A nanobody against a DUF3263 domain-containing protein

We start with a 125-residue nanobody that rests its three CDR loops on a mostly helical patch of its target, a DUF3263 domain-containing protein. Every structure and every effect on binding here comes from computation rather than experiment.

Target sequence: MGVTVPYMEPGELAERERSILALERRGFTGPGAKERAIREELGLAPVRYYQLLNALLDDPRALAADPVTVNRLRRVRQSRRTER

Starting nanobody: QVQLVETGGGLVQTGGSLRLSCKASGRTSGIRAMGWFRQAPGKERDFVAKIFLLSGSTTYADSVKGRFTISRDNASNMVYLLMNNLKPEDTAVYYCAATRRFSDDLNDEKDYDYWGQGTQVTVSS

Folding the sequences together gives this model.
Amino acid sequence: MGVTVPYMEPGELAERERSILALERRGFTGPGAKERAIREELGLAPVRYYQLLNALLDDPRALAADPVTVNRLRRVRQSRRTER
Amino acid sequence: QVQLVETGGGLVQTGGSLRLSCKASGRTSGIRAMGWFRQAPGKERDFVAKIFLLSGSTTYADSVKGRFTISRDNASNMVYLLMNNLKPEDTAVYYCAATRRFSDDLNDEKDYDYWGQGTQVTVSS
């Protein structure tokens, strides 16, 4: 069975989406440092950034591109949804 | 204001290798991509390669794909162009460029806002 891998052609992430995942791979010393990076490096307001991130975590293309980061962030999101 | 300074140009024989460096200084926050263009005498300035600084994604002109590698060192604000298997047709002035634009397609010289003064690469027979 020969197959062209779908993620190699259709459904590739746009540069903004790749950049959001890259920023999530970085460590920050606090929420202020991350907010500055979001504004300066991506040109996004933090509210918009987190809206885009949340949608990206449910996108199969993001999981295919960076499964370690996406699975980690999905676990954090799930943990927060079940906290009392 | 961003200043870009290229180094590493010179004379090399066909089949040889050379590494160009570009140091960015000044207000470098918000630069989204850096790249290399080249201009041979009497010709237009042509795209060579680019790298997005946050994601690390790279793009190459077809004529250099497989021979040239662009890379970055964010800690030092450096971008490099490793040029292997050089050919006489690679002879040109190589320019480092930077942009604050956020687009998937930054392959035209008009997409870049900041430019270095250029470094000569000459590939002899």

Numbering runs sequentially along each chain, without an antibody scheme. The target's E15 is central: the binder's F52 and F102 lie against it, S55 and S57 hydrogen-bond to it, and D104 bonds to its backbone. The binder's L54 covers a largely nonpolar patch alongside, while its S29 and R32 hydrogen-bond to target E40 and the backbone of E41, respectively.

1. We begin in CDR3 with D104->M, which ranks far worse than the start. The aspartate rests on target A14 and hydrogen-bonds to the backbone of E15, whereas the methionine candidate cannot be placed reliably. Losing a short, polar anchor is the likely cause.

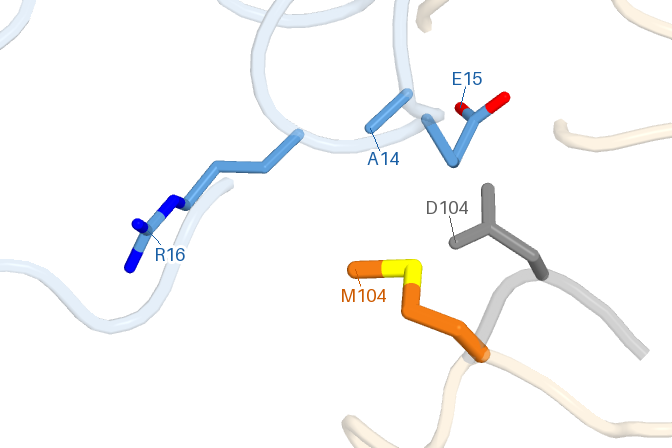
D104->M beside target A14, E15 and R16, with the old side chain gray, the new one orange and target residues blue. These views use one predicted model apiece and draw its polar contacts as dashes; the text follows the consensus of the predictions, so the two can differ.

2. With G30->R + R32->K + L54->S, predicted binding is reduced. Binder position 30 only grazes target E40 either way, and K32 moves a backbone hydrogen bond from target E41 to E40. Leucine lies against target S19, A22, L23 and L42, a patch that serine hardly reaches. Lost nonpolar contact may matter, though these mutations are not separated.

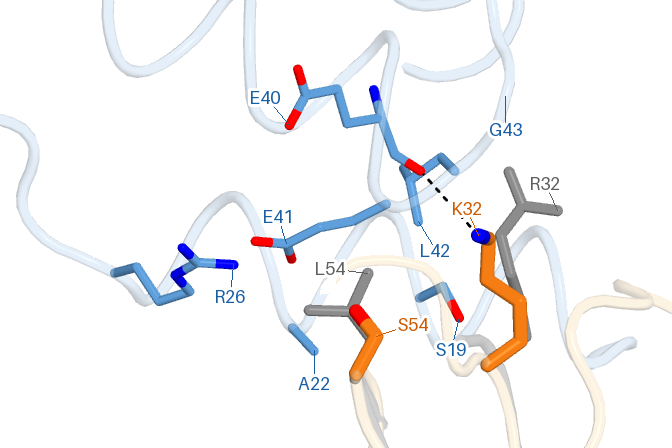
L54->S and R32->K near target S19, A22, E40, E41 and L42.

3. L54->F + S55->G + F102->Y ranks far lower than the start and has no dependable pose. Glycine removes the hydroxyl that bonds to target E15, while the other mutations enlarge side chains that meet target L42. Either lost bonding or crowding could be responsible.

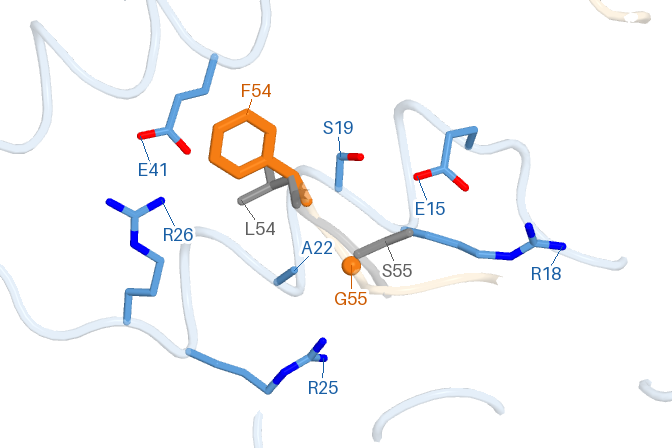
L54->F and S55->G laid onto the earlier pose, near target E15, R18, S19 and A22.

4. L54->I + S57->T + F102->M ranks better and becomes the current lead. I54 keeps target S19 and L42 but exchanges A22 and L23 for E41, and M102 stays against target E15 and R16. Binder position 57 switches its hydrogen bond from target E15 to R18, which also gains a salt bridge with the binder's D104. Engaging R18 plausibly helps, but the credit belongs to the set.

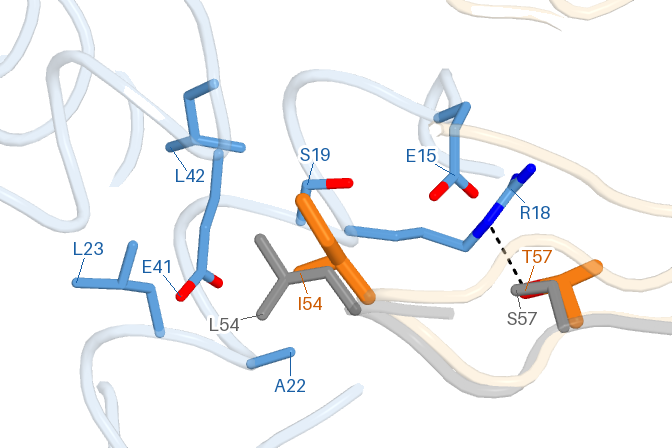
L54->I and S57->T with target E15, R18, S19 and L42.

5. Predicted binding is sharply reduced by S55->N. In the current lead, this CDR2 serine hydrogen-bonds to target E15 while tucked against R18. Asparagine is also polar, yet no convincing placement emerges, perhaps because its larger amide does not fit.

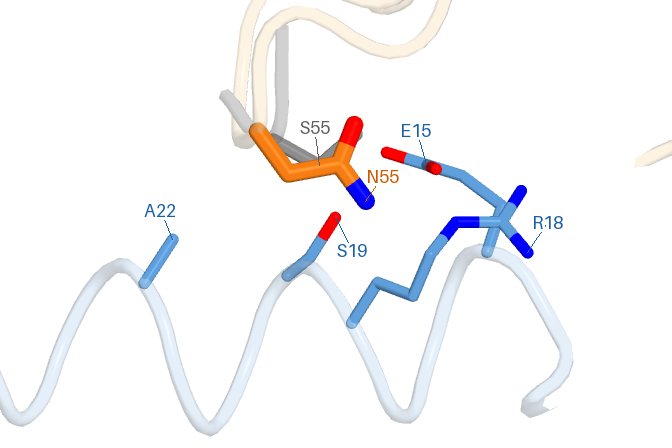
S55->N laid onto the earlier pose, beside target E15 and R18.

6. N107->Y, in CDR3, ranks higher and is carried forward. Neither residue touches the target consistently at this stage. The pose shifts, and the binder's R32 loses contact with target L42, so the contacts do not explain the gain.

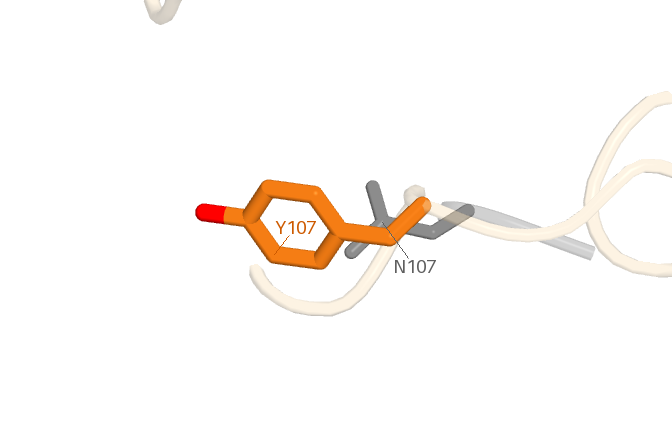
N107->Y, with no target residue close enough to draw.

7. The candidate carrying F52->N ranks far worse. The phenylalanine ring lies against target E15, and asparagine keeps that contact and even adds a hydrogen bond. However, the binder shifts: its R32 gains a bond to the backbone of target E40, while its T57 and D104 lose their polar links to target R18. The ring may hold CDR2 in a position that allows those links.

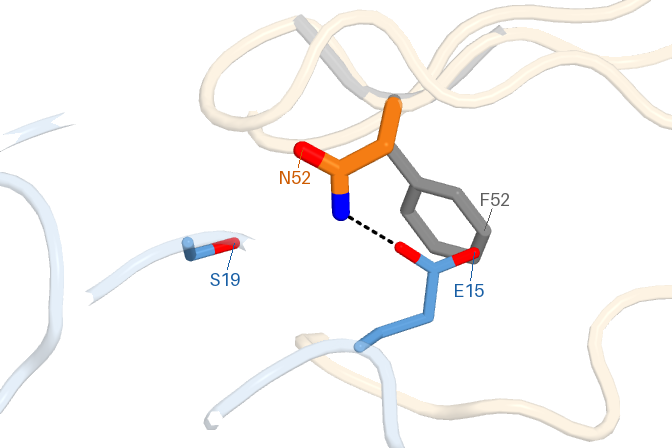
F52->N near target E15 and S19, with the old binder laid onto the new pose.

8. I54->L + T57->S + M102->F ranks far below the current lead. It restores the starting residues at these positions while keeping Y107. The pose moves, F102 touches more of the target, and S57 returns to target E15, but target R18 loses both its hydrogen bond to position 57 and its salt bridge to D104. Again, the hold on R18 appears important.

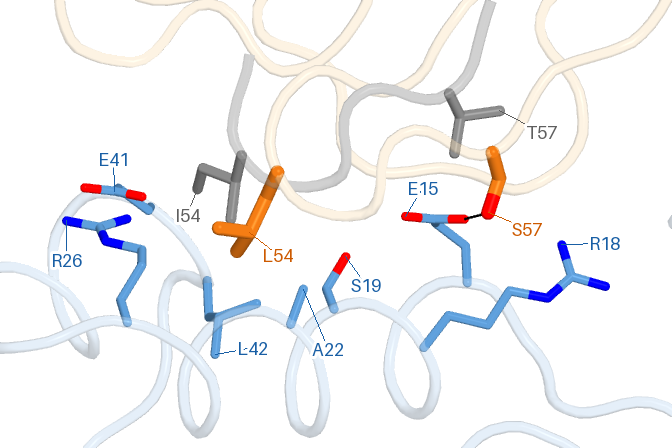
I54->L and T57->S among target E15, R18, S19 and L42.

9. F52->Y + M102->H + D104->Y is predicted to be very harmful. All the replaced residues touch target E15, and D104 also pairs with target R18, which neutral tyrosine cannot do by charge. Without a trustworthy pose or separate mutations, we cannot divide the blame.

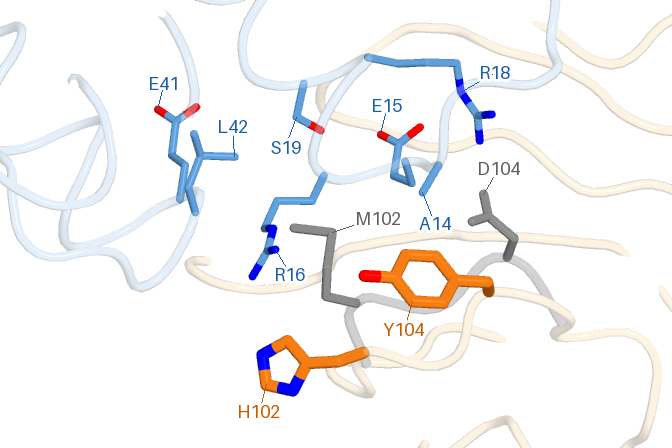
D104->Y and M102->H laid onto the earlier pose, near target A14, E15, R16 and R18.

10. With I54->K, predicted binding is greatly reduced. Isoleucine sits against target S19, E41 and L42, whereas the lysine candidate finds no settled position. Although E41 offers an opposite charge, a long, charged side chain probably suits this partly nonpolar spot poorly.

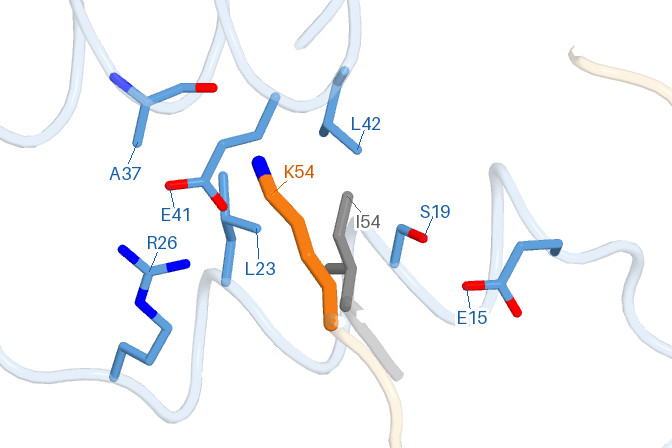
I54->K laid onto the earlier pose, near target S19, L23, E41 and L42.

11. I54->R + T57->R + M102->R ranks far lower, and its placement is uncertain. Arginines replace the nonpolar residues that meet target L42 and R16, along with the threonine that bonds to target R18. Bulk and repulsion from the target's own arginines may outweigh any attraction to its glutamates.

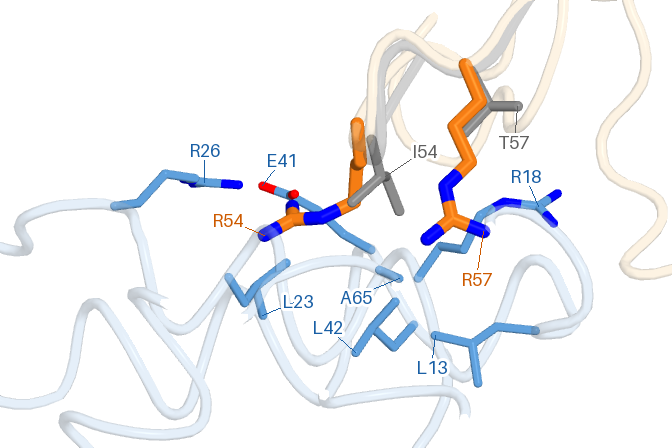
I54->R and T57->R laid onto the earlier pose, near target R18, L23, E41 and L42.

12. I54->V improves predicted binding, and this candidate becomes the current lead. Valine, one carbon smaller, keeps target S19 and L42 and lets go of E41 as the pose shifts. A compact, branched side chain may let the rest of the interface settle better.

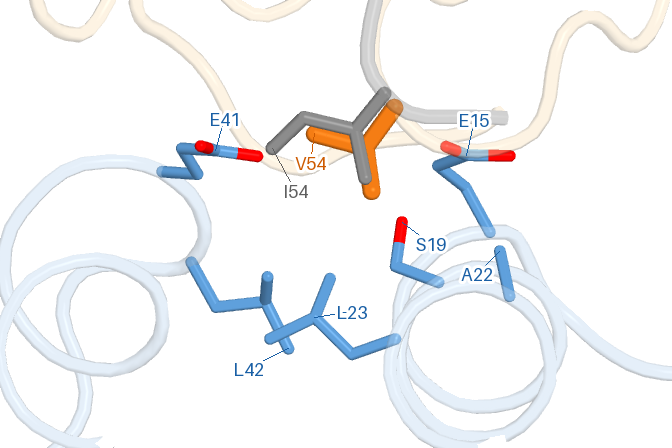
I54->V beside target S19, E41 and L42.

13. S55->N, now alongside V54, ranks far worse. Serine still bonds to target E15 and leans on R18, and asparagine again leaves the pose unresolved. Trimming the neighboring side chain apparently does not make this position more tolerant.

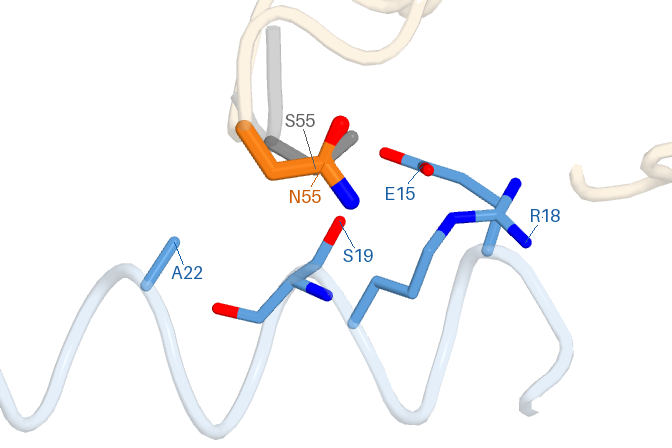
S55->N laid onto the earlier pose, with target E15, R18, S19 and A22.

14. T57->I is predicted to be harmful. Isoleucine still touches target R18 but has no hydroxyl to hydrogen-bond with it, and the binder's D104 now sits near the like charge of target E15. This suggests that threonine contributes more than its branched shape.

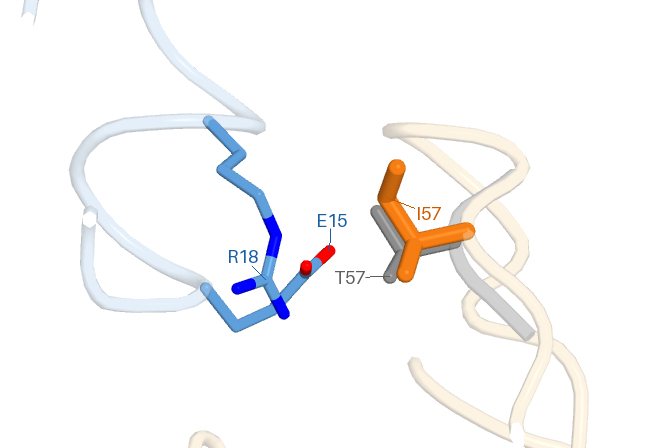
T57->I with target E15 and R18.

15. In CDR1, G30->V ranks lower than the current lead. Glycine only brushes target E40, and valine makes no lasting contact, so the contacts explain little. The loop may prefer glycine's backbone freedom.

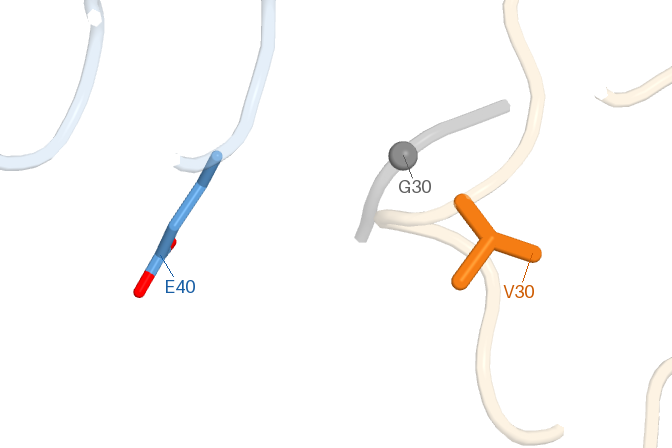
G30->V near target E40.

16. Predicted binding is strongly reduced by D104->Y. Here the aspartate nestles against target M8, A14 and E15, bonds to the E15 backbone and forms the salt bridge with R18. Tyrosine, like methionine earlier, yields no credible pose, which points to a need for a small, charged group.

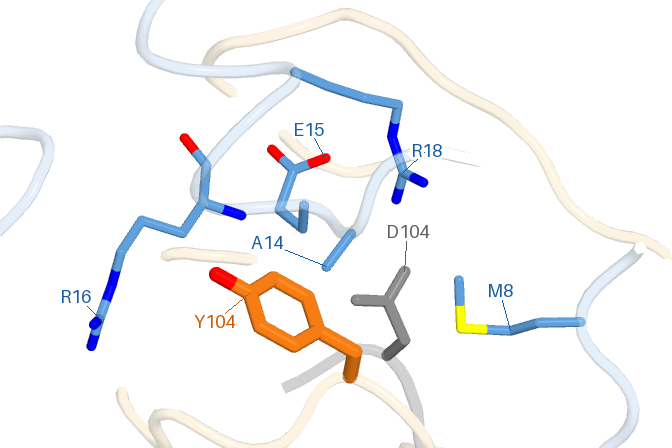
D104->Y laid onto the earlier pose, near target M8, A14, E15 and R18.

The best design overall is candidate 12, which carries L54->V + S57->T + F102->M + N107->Y relative to the start. It ranks far better than the starting nanobody, and its interface is predicted with confidence. In this model the binder's Y107 also rests against target P6.

Final nanobody: QVQLVETGGGLVQTGGSLRLSCKASGRTSGIRAMGWFRQAPGKERDFVAKIFLVSGTTTYADSVKGRFTISRDNASNMVYLLMNNLKPEDTAVYYCAATRRMSDDLYDEKDYDYWGQGTQVTVSS

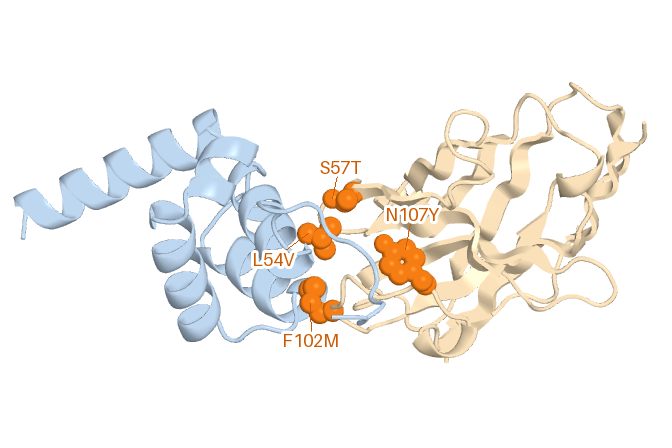
The final complex, with the target pale blue, the binder pale orange and the side chains that differ from the start as orange spheres.

So what does this target want? The predictions favor a binder that holds target E15 and R18 together. On the binder, that means aspartate at 104 to link the E15 backbone with R18, a small serine at 55 to bond to E15, threonine at 57 to bond to R18, and phenylalanine at 52 lying against E15.

Around that core, they favor a compact nonpolar residue at binder position 54, best of all valine, against target S19 and L42. Methionine at 102 fits along target E15, R16 and L42, though its own contribution is never isolated. The favored binder also keeps G30, uses R32 to reach the backbone of target E41, and has tyrosine at 107.

The predictions argue against positive charge at 54, larger side chains at 55 or 104, and any new contact that comes at the cost of the hold on target R18.